Designing a minibinder for a bacterial deaminase domain protein

The target was a bacterial CMP/dCMP-type deaminase domain-containing protein.

Target sequence: MSKRAITIADELVELAKQKSQLQFRHAACVFMGKRVFGMGYNRYNCKVFSFIRTPPFSVHAEVSAVLNCSNPRGKNVQVIRINSKNQLCNSRPCKNCIRHLKSKGIHKVYYSNEHGVILSELVELM

Starting binder sequence: SRLNRLLDELENMMEKYRQKMLAVHRSKLSESEKKAKAKKILKKAMNSVKRILKKASPEHREELEEDFTEWMADQMILIGIMSEEERGFEINFN

Predicted starting complex, target first:
């Protein structure tokens, strides 16, 4: 496990806590080594997703982070999710988010599993 | 900063070779042909990183070496010559 990925996870958890009055339960960034190139959040109750007819989809933090990055190709993404007790839980990107990350040339994704452990996968092999 | 310029150079070089590795991975070549092509690509990447490291102070070298070592392991895992459990090797850059 990369020491930098663990440090980034701690930073993302703190950021989600600061913003997560139940609105921000996911946070993500685009990074390479120690440098961060973009950040993103997910809101479950933002106006786009307040419609009950089916919140059509959340704009996931990892997609937002990549959209906020001018040159995401070849870089890594980390995404985390926290529960109501601010503990890391499963944040593995869904198939649609993986397709988006791959289309933008993201190299590797780091995420939290259901036990709060940071794991990584090469986007090409997902 | 000087470190940031070296990191940009490293990341650009790594992306160039990552694209070559992806092309090999996605090709219809046999597994032995893919591994042979991948070894040639990674040897060139190794030579390129050595040139970048010559420009770096000892403090900056450590960060560049860590980034490249993790990237190299990623490439080996991509092409199937290393498993995720085998991570943790060190590269001798001298």
């Amino acid at each position: 496990m990369s020491k930098r990925a663990i440090t980034i996870a701690d930073e993302l958890v703190e950021l989600a806590k600061q913003k997560s009055q139940l609105q921000f339960r996911h946070a993500a960034c685009v990074f390479m080594g120690k440098r961060v190139f973009g950040m993103g959040y997910n809101r479950y109750n933002c106006k786009v997703f307040s419609f009950i007819r089916t919140p059509p989809f959340s704009v996931h933090a990892e997609v937002s982070a990549v959209l906020n990055c001018s040159n995401p190709r070849g870089k890594n993404v980390q995404v985390i999710r926290i529960n109501s007790k601010n503990q890391l839980c499963n944040s593995r990107p869904c198939k649609n988010c993986i397709r988006h990350l791959k289309s933008k040339g993201i190299h590797k994704v780091y995420y939290s599993n259901e036990h709060g452990v940071i794991l990584s996968e090469l986007v090409e092999l997902m | 900063s000087r470190l940031n310029r070296l990191l940009d150079e490293l990341e650009n070089m790594m992306e160039k070779y990552r694209q070559k590795m992806l092309a090999v991975h996605r090709s219809k070549l046999s597994e032995s042909e893919k591994k042979a092509k991948a070894k040639k690509i990674l040897k060139k990447a190794m030579n390129s990183v050595k040139r970048i490291l010559k420009k770096a102070s000892p403090e900056h070298r450590e960060e560049l070496e860590e980034d490249f070592t993790e990237w190299m392991a990623d490439q080996m895992i991509l092409i199937g010559i290393m498993s995720e459990e085998e991570r943790g090797f060190e590269i001798n850059f001298n």

All structures and binding outcomes here are computer predictions, not measurements.

The first mutant combined H25R and S32A, and it ranked higher than the starting design. In binder helix 1, H25 had rested against the target's E124. Arginine kept that contact and added a salt bridge, a plausible source of the gain, although S32A, away from the interface in helix 2, was never tested separately. The binder's E63 also gained a salt bridge to the target's K34. This mutant became the parent, the design on which further substitutions were made.

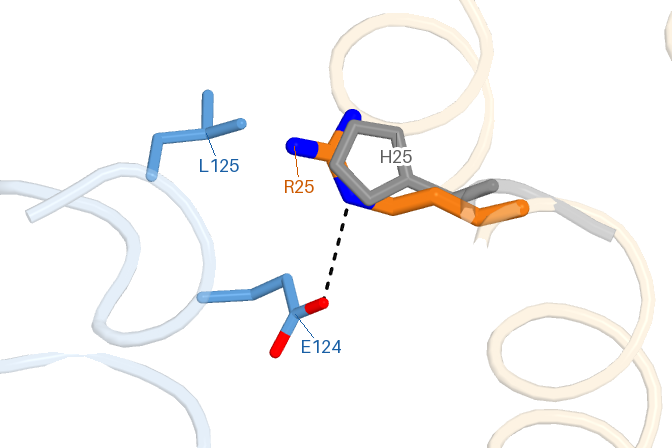
H25R beside target residues E124 and L125, with the old side chain in gray, the new one in orange and the target's residues in blue. Throughout, dashed lines are the polar contacts of just the one model drawn; the discussion ignores those that don't recur across predictions.

M46L left predicted affinity about the same. Neither methionine nor leucine at this helix 2 position made a lasting contact with the target, and the parent was kept.

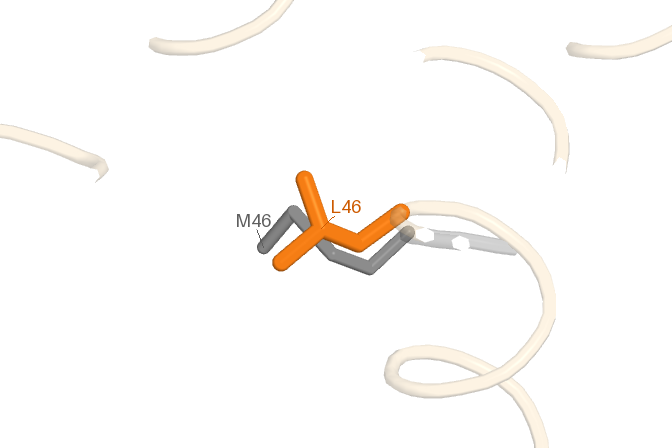
M46L, with no target residue near enough to draw.

K44Q, also in helix 2, ranked level with the parent. Neither side chain engaged the target. Elsewhere, the binder's E66 gained a salt bridge to the target's R4 while E63 lost its bridge to the target's K34. The substitution was not carried forward.

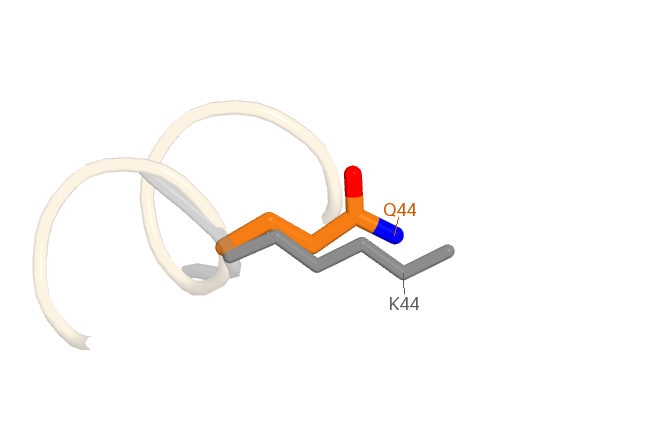
K44Q, with no target residue close enough to show.

The predicted effect of L7E was negative. Leucine in helix 1 had lain against the target's R35, and glutamate kept that contact while adding a salt bridge. The contacts alone do not explain the loss. One possibility is that the binder's D8 and E11 already paired with R35, so another acid mostly crowded negative charges together.

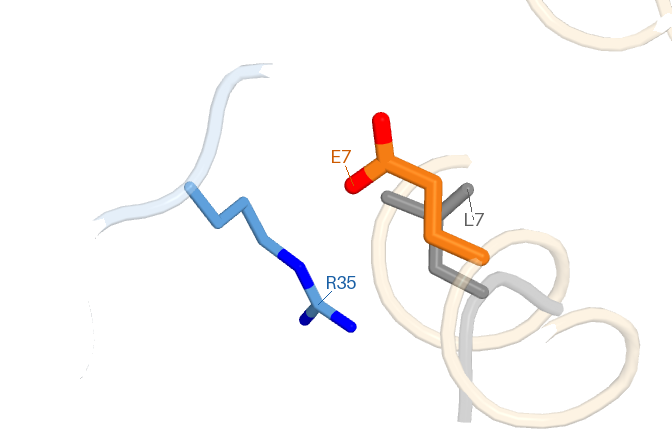
L7E next to the target's R35.

Pairing L7F with D74A gave a far poorer predicted binder, which could not be placed reliably on the target. In the parent, D74 in helix 3 had hydrogen-bonded to the target's H107, formed a salt bridge with K108 and touched L122. Alanine cannot make those polar interactions, but a bulky phenylalanine beside the target's R35 may also have contributed.

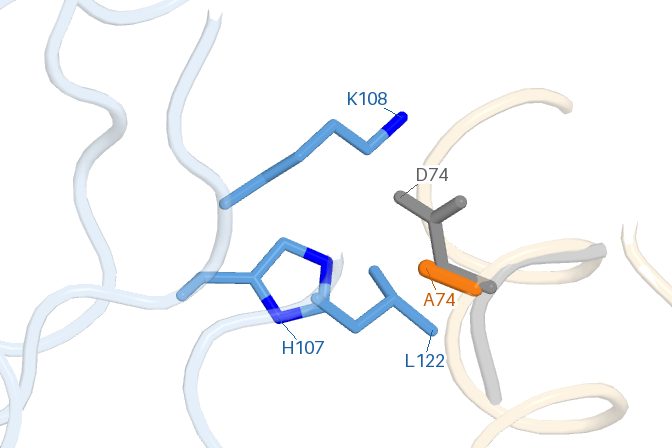
D74A laid onto the parent's pose, with target residues H107, K108 and L122.

With E15R and R87A, predicted affinity was much lower, and the binding geometry became uncertain. E15 in helix 1 had leaned on the target's R73, so an arginine there would probably be repelled. Removing the binder's loop residue R87 from beside the target's similarly charged K108 looks less harmful, though the two effects were not separated.

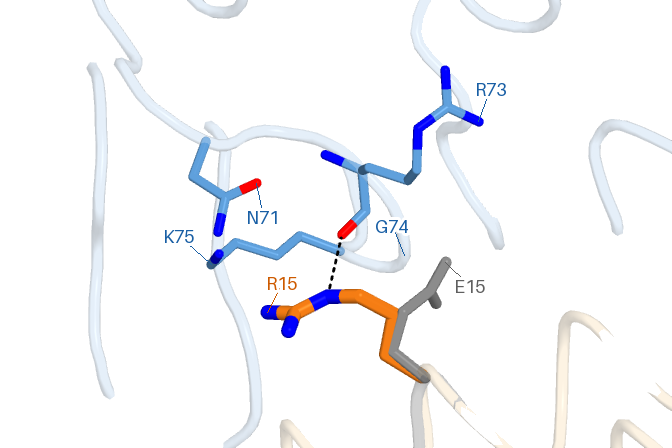
E15R among target residues N71, R73, G74 and K75.

L10S and L22I, both in helix 1, together had a neutral predicted effect. Position 10 had no stable target contact before or after, and isoleucine at 22 sat against the target's E124 as leucine had. That spot apparently accepted either hydrophobic shape. The parent stayed as it was.

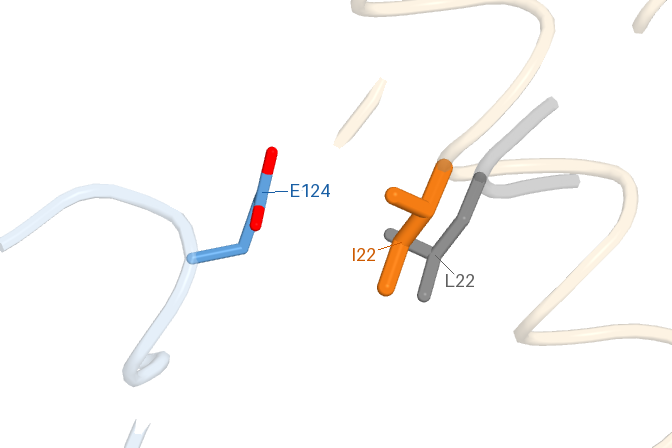
L22I beside the target's E124.

The mutant carrying R26E and E63K ranked far lower, with no dependable model of the complex. The binder's R26 had formed a salt bridge with the target's E124, and its E63, in helix 3, with the target's K34. Each reversal would turn an attractive pair into a repulsive one, and either or both could explain the drop.

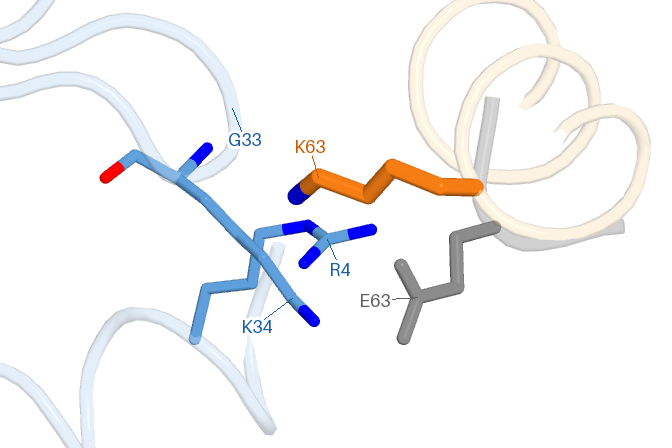
E63K laid onto the parent's pose, with target residues R4, G33 and K34.

R18N had a strongly negative predicted effect. Despite lying near the target's positive R73, this helix 1 arginine had reached across to hydrogen-bond with the backbone of target G105 and rest on H107. The shorter asparagine only grazed the target's G74, and the binder's L22 and R26 lost their contacts with the target's E124. Arginine's reach seems to have mattered more than the nearby like charge.

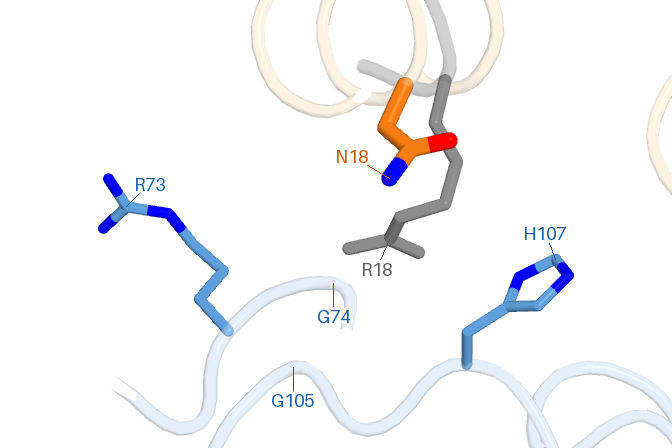
R18N with target residues R73, G74, G105 and H107.

D8E was a poorer predicted binder than the parent. Aspartate in helix 1 had formed a salt bridge with the target's R35, whereas glutamate hardly met it. The charge was unchanged, so the extra methylene group probably put the carboxylate out of position.

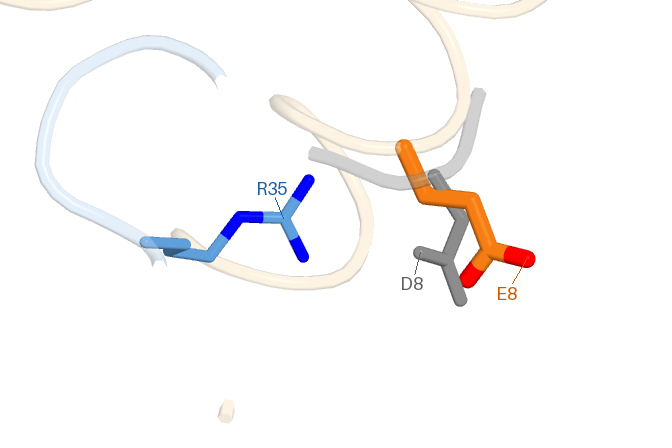
D8E next to the target's R35.

Combining E11R with D67E lowered predicted affinity sharply and left no trustworthy bound arrangement. E11 in helix 1 had touched the target's M32 and paired with R35, which an arginine would be expected to repel. D67E kept the charge of a helix 3 residue that had bridged to the target's R4, but D8E had already suggested that lengthening an acid can carry a cost.

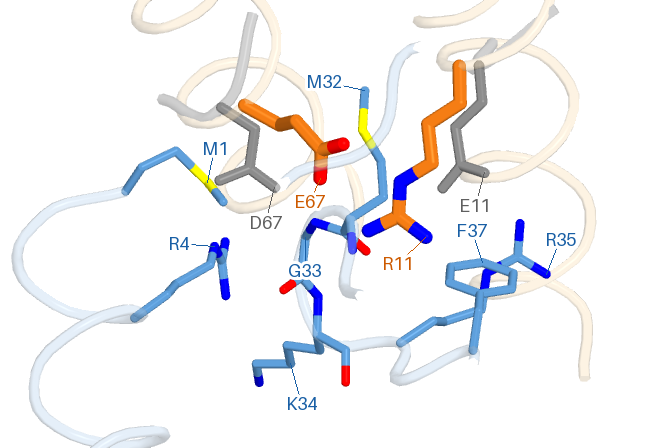
E11R and D67E laid onto the parent's pose, with target residues including R4, M32, K34 and R35.

E15I with D67A ranked much lower. Isoleucine settled against the target's M32 and G74, where glutamate had contacted R73, and alanine gave up the salt bridge to the target's R4. The binder's R18 gained hydrogen bonds to the target's H107 and the backbone of I106, but these apparently could not offset removing acids from a positively charged neighborhood.

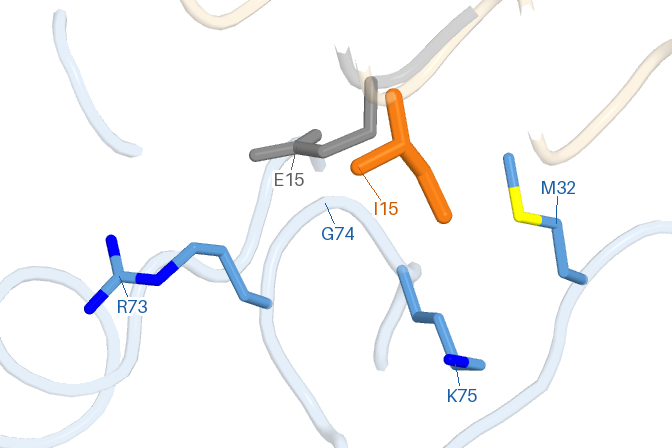
E15I with target residues M32, R73, G74 and K75.

For R18A plus E63K, the predicted effect was strongly negative, and the binder's placement was unresolved. Alanine could not reproduce arginine's contacts with the target's G105 and H107, in keeping with R18N. Lysine at 63 would also face the target's positive K34, so the loss cannot be assigned to one substitution.

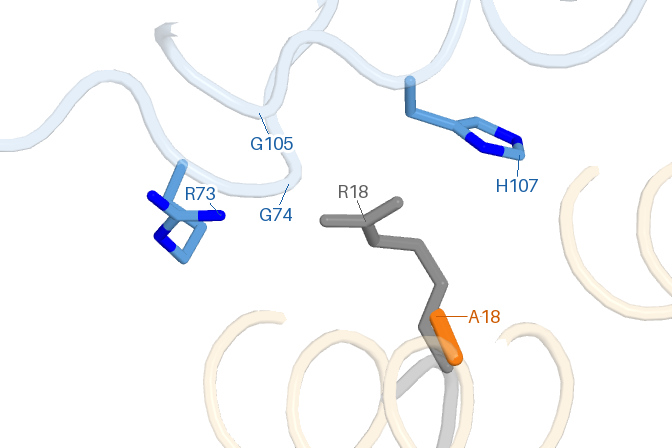
R18A laid onto the parent's pose, with target residues R73, G74, G105 and H107.

E85L, in helix 4, was a better predicted binder. Neither residue made a lasting target contact, so direct contacts do not explain the gain. The binder's R87 no longer sat near the target's K108, which may have eased repulsion, while D67 stopped packing against the target's R4 but kept its salt bridge. This mutant became the parent, now carrying H25R, S32A and E85L.

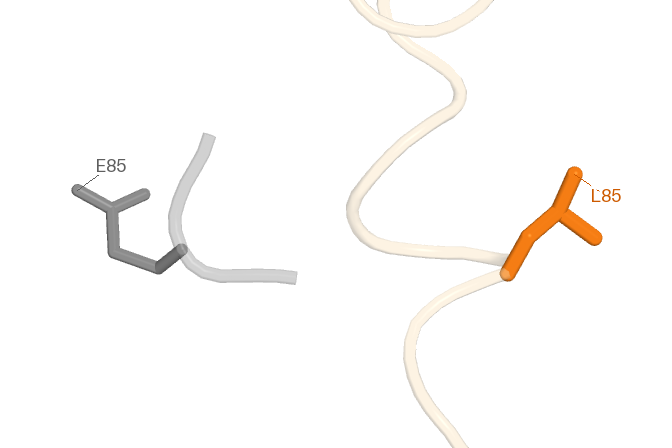
E85L, with the old binder laid onto the new pose and no target residue near enough to draw.

E15D and E66D together left the ranking essentially unchanged. Aspartate at 15 stayed against the target's R73 and added a salt bridge, while position 66 in helix 3 went from brushing the target's R4 to pairing with it. Exposed salt bridges often add little because they compete with water, which may be why these brought no clear benefit. Neither substitution was kept.

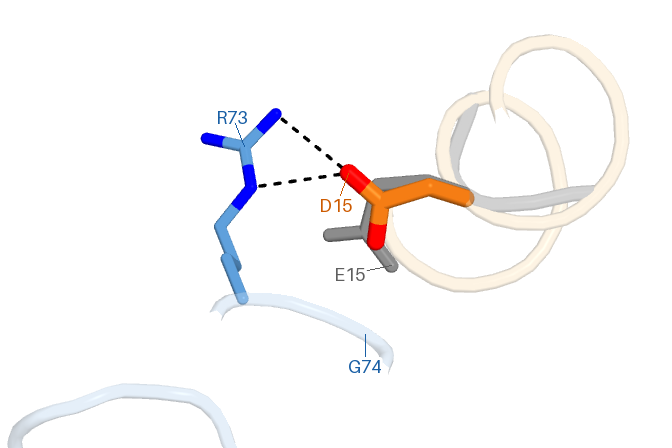
E15D beside target residues R73 and G74.

Predicted affinity was far lower with D67T and Q75N, both in helix 3. Threonine lost the salt bridge to the target's R4, whereas position 75 only skimmed the target's H107 before and after. The missing charge at 67 is the likelier cause, although the binder's R87 also returned to the vicinity of the target's K108.

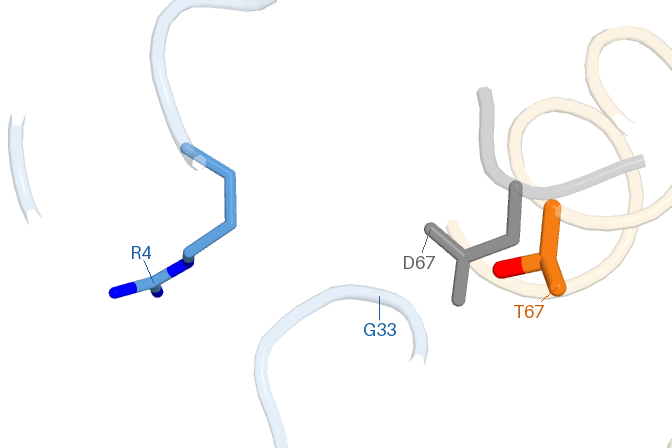
D67T with target residues R4 and G33.

E15S and E63Q made a much poorer predicted binder. Serine scarcely reached the target's R73, against which glutamate had rested. Glutamine at 63 made fuller contact with the target's K34 than glutamate had in this parent. Both substitutions removed negative charge near basic target residues, which may have outweighed that closer fit.

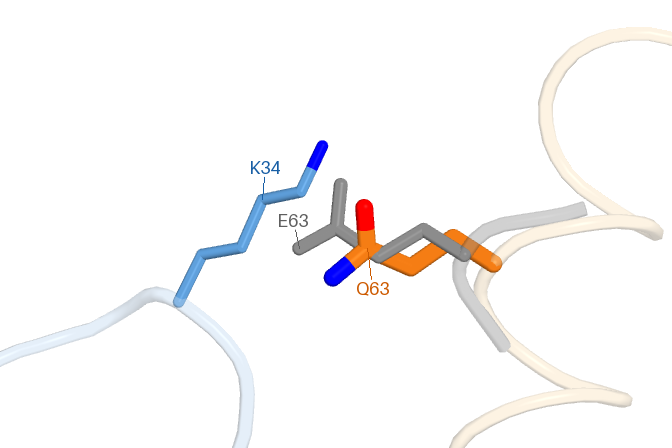
E63Q next to the target's K34.

The helix 1 pair Y17F and R25V ranked far lower and yielded no reliable bound structure. Valine could not supply the salt bridge that R25 had made with the target's E124, which fits the earlier gain when arginine arrived there. Y17 had no steady partner on the target, but losing its hydroxyl could have affected the binder itself.

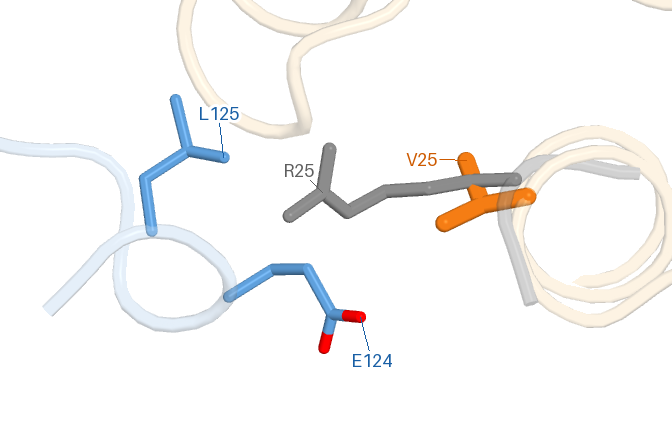
R25V laid onto the parent's pose, with target residues E124 and L125.

Together, D67N and E70T had a large negative predicted effect. In helix 3, E70 had formed salt bridges with the target's R4 and K108 and a hydrogen bond with Y110, and D67 had also paired with R4. Threonine at 70 only brushed K108, and asparagine at 67 made just a glancing contact with the target's G33. Dismantling this charged network probably explains the fall.

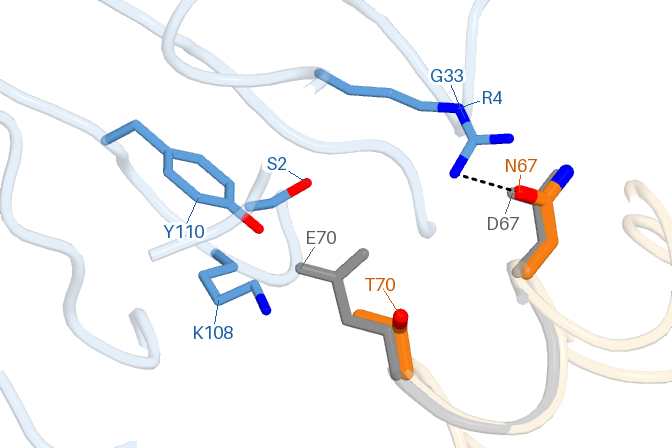
E70T and D67N with target residues S2, R4, G33, K108 and Y110.

The best design overall carried H25R, S32A and E85L. It ranked far higher than the starting design, and its interface was predicted with confidence.

Final binder sequence: SRLNRLLDELENMMEKYRQKMLAVRRSKLSEAEKKAKAKKILKKAMNSVKRILKKASPEHREELEEDFTEWMADQMILIGIMSELERGFEINFN

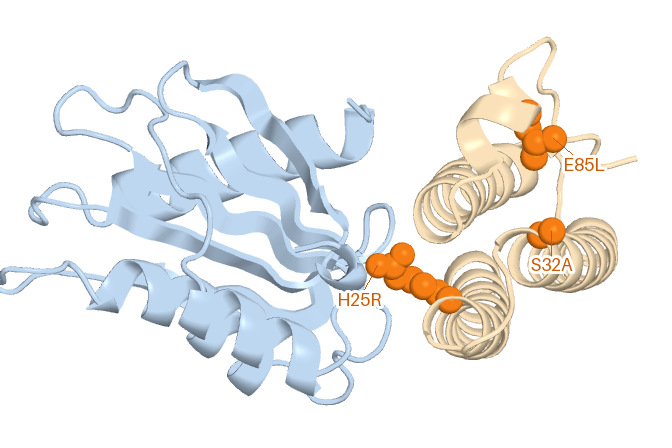
The whole final complex, with the target in pale blue, the binder in pale orange and the side chains that differ from the start as orange spheres.

The predictions favored a binder whose helices 1 and 3 matched the target's charges patch by patch. On helix 1, that meant leucine at 7, aspartate at 8 and glutamate at 11 around the target's R35, and an acid of either length at 15 facing R73. It also meant a long arginine at 18 to reach the target's G105 backbone and H107. The target's acidic E124 was best served by arginines at binder positions 25 and 26, with leucine or isoleucine at 22.

On helix 3, the predictions favored acids at 67, 70 and 74 facing the target's R4, H107, K108 and Y110, and probably one at 63 near K34. The binder's hydrophobic I77 and L78 covered the target's L122 and L125, though they were never varied. Away from the interface, leucine was preferred to glutamate at 85.

The evidence was cleanest at binder positions 7, 8, 18 and 85, which were changed alone, while the other preferences were inferred from paired substitutions. The predictions argued against reversing or neutralizing the paired charges, shortening R18 or lengthening D8, and against assuming that an extra salt bridge will improve a design.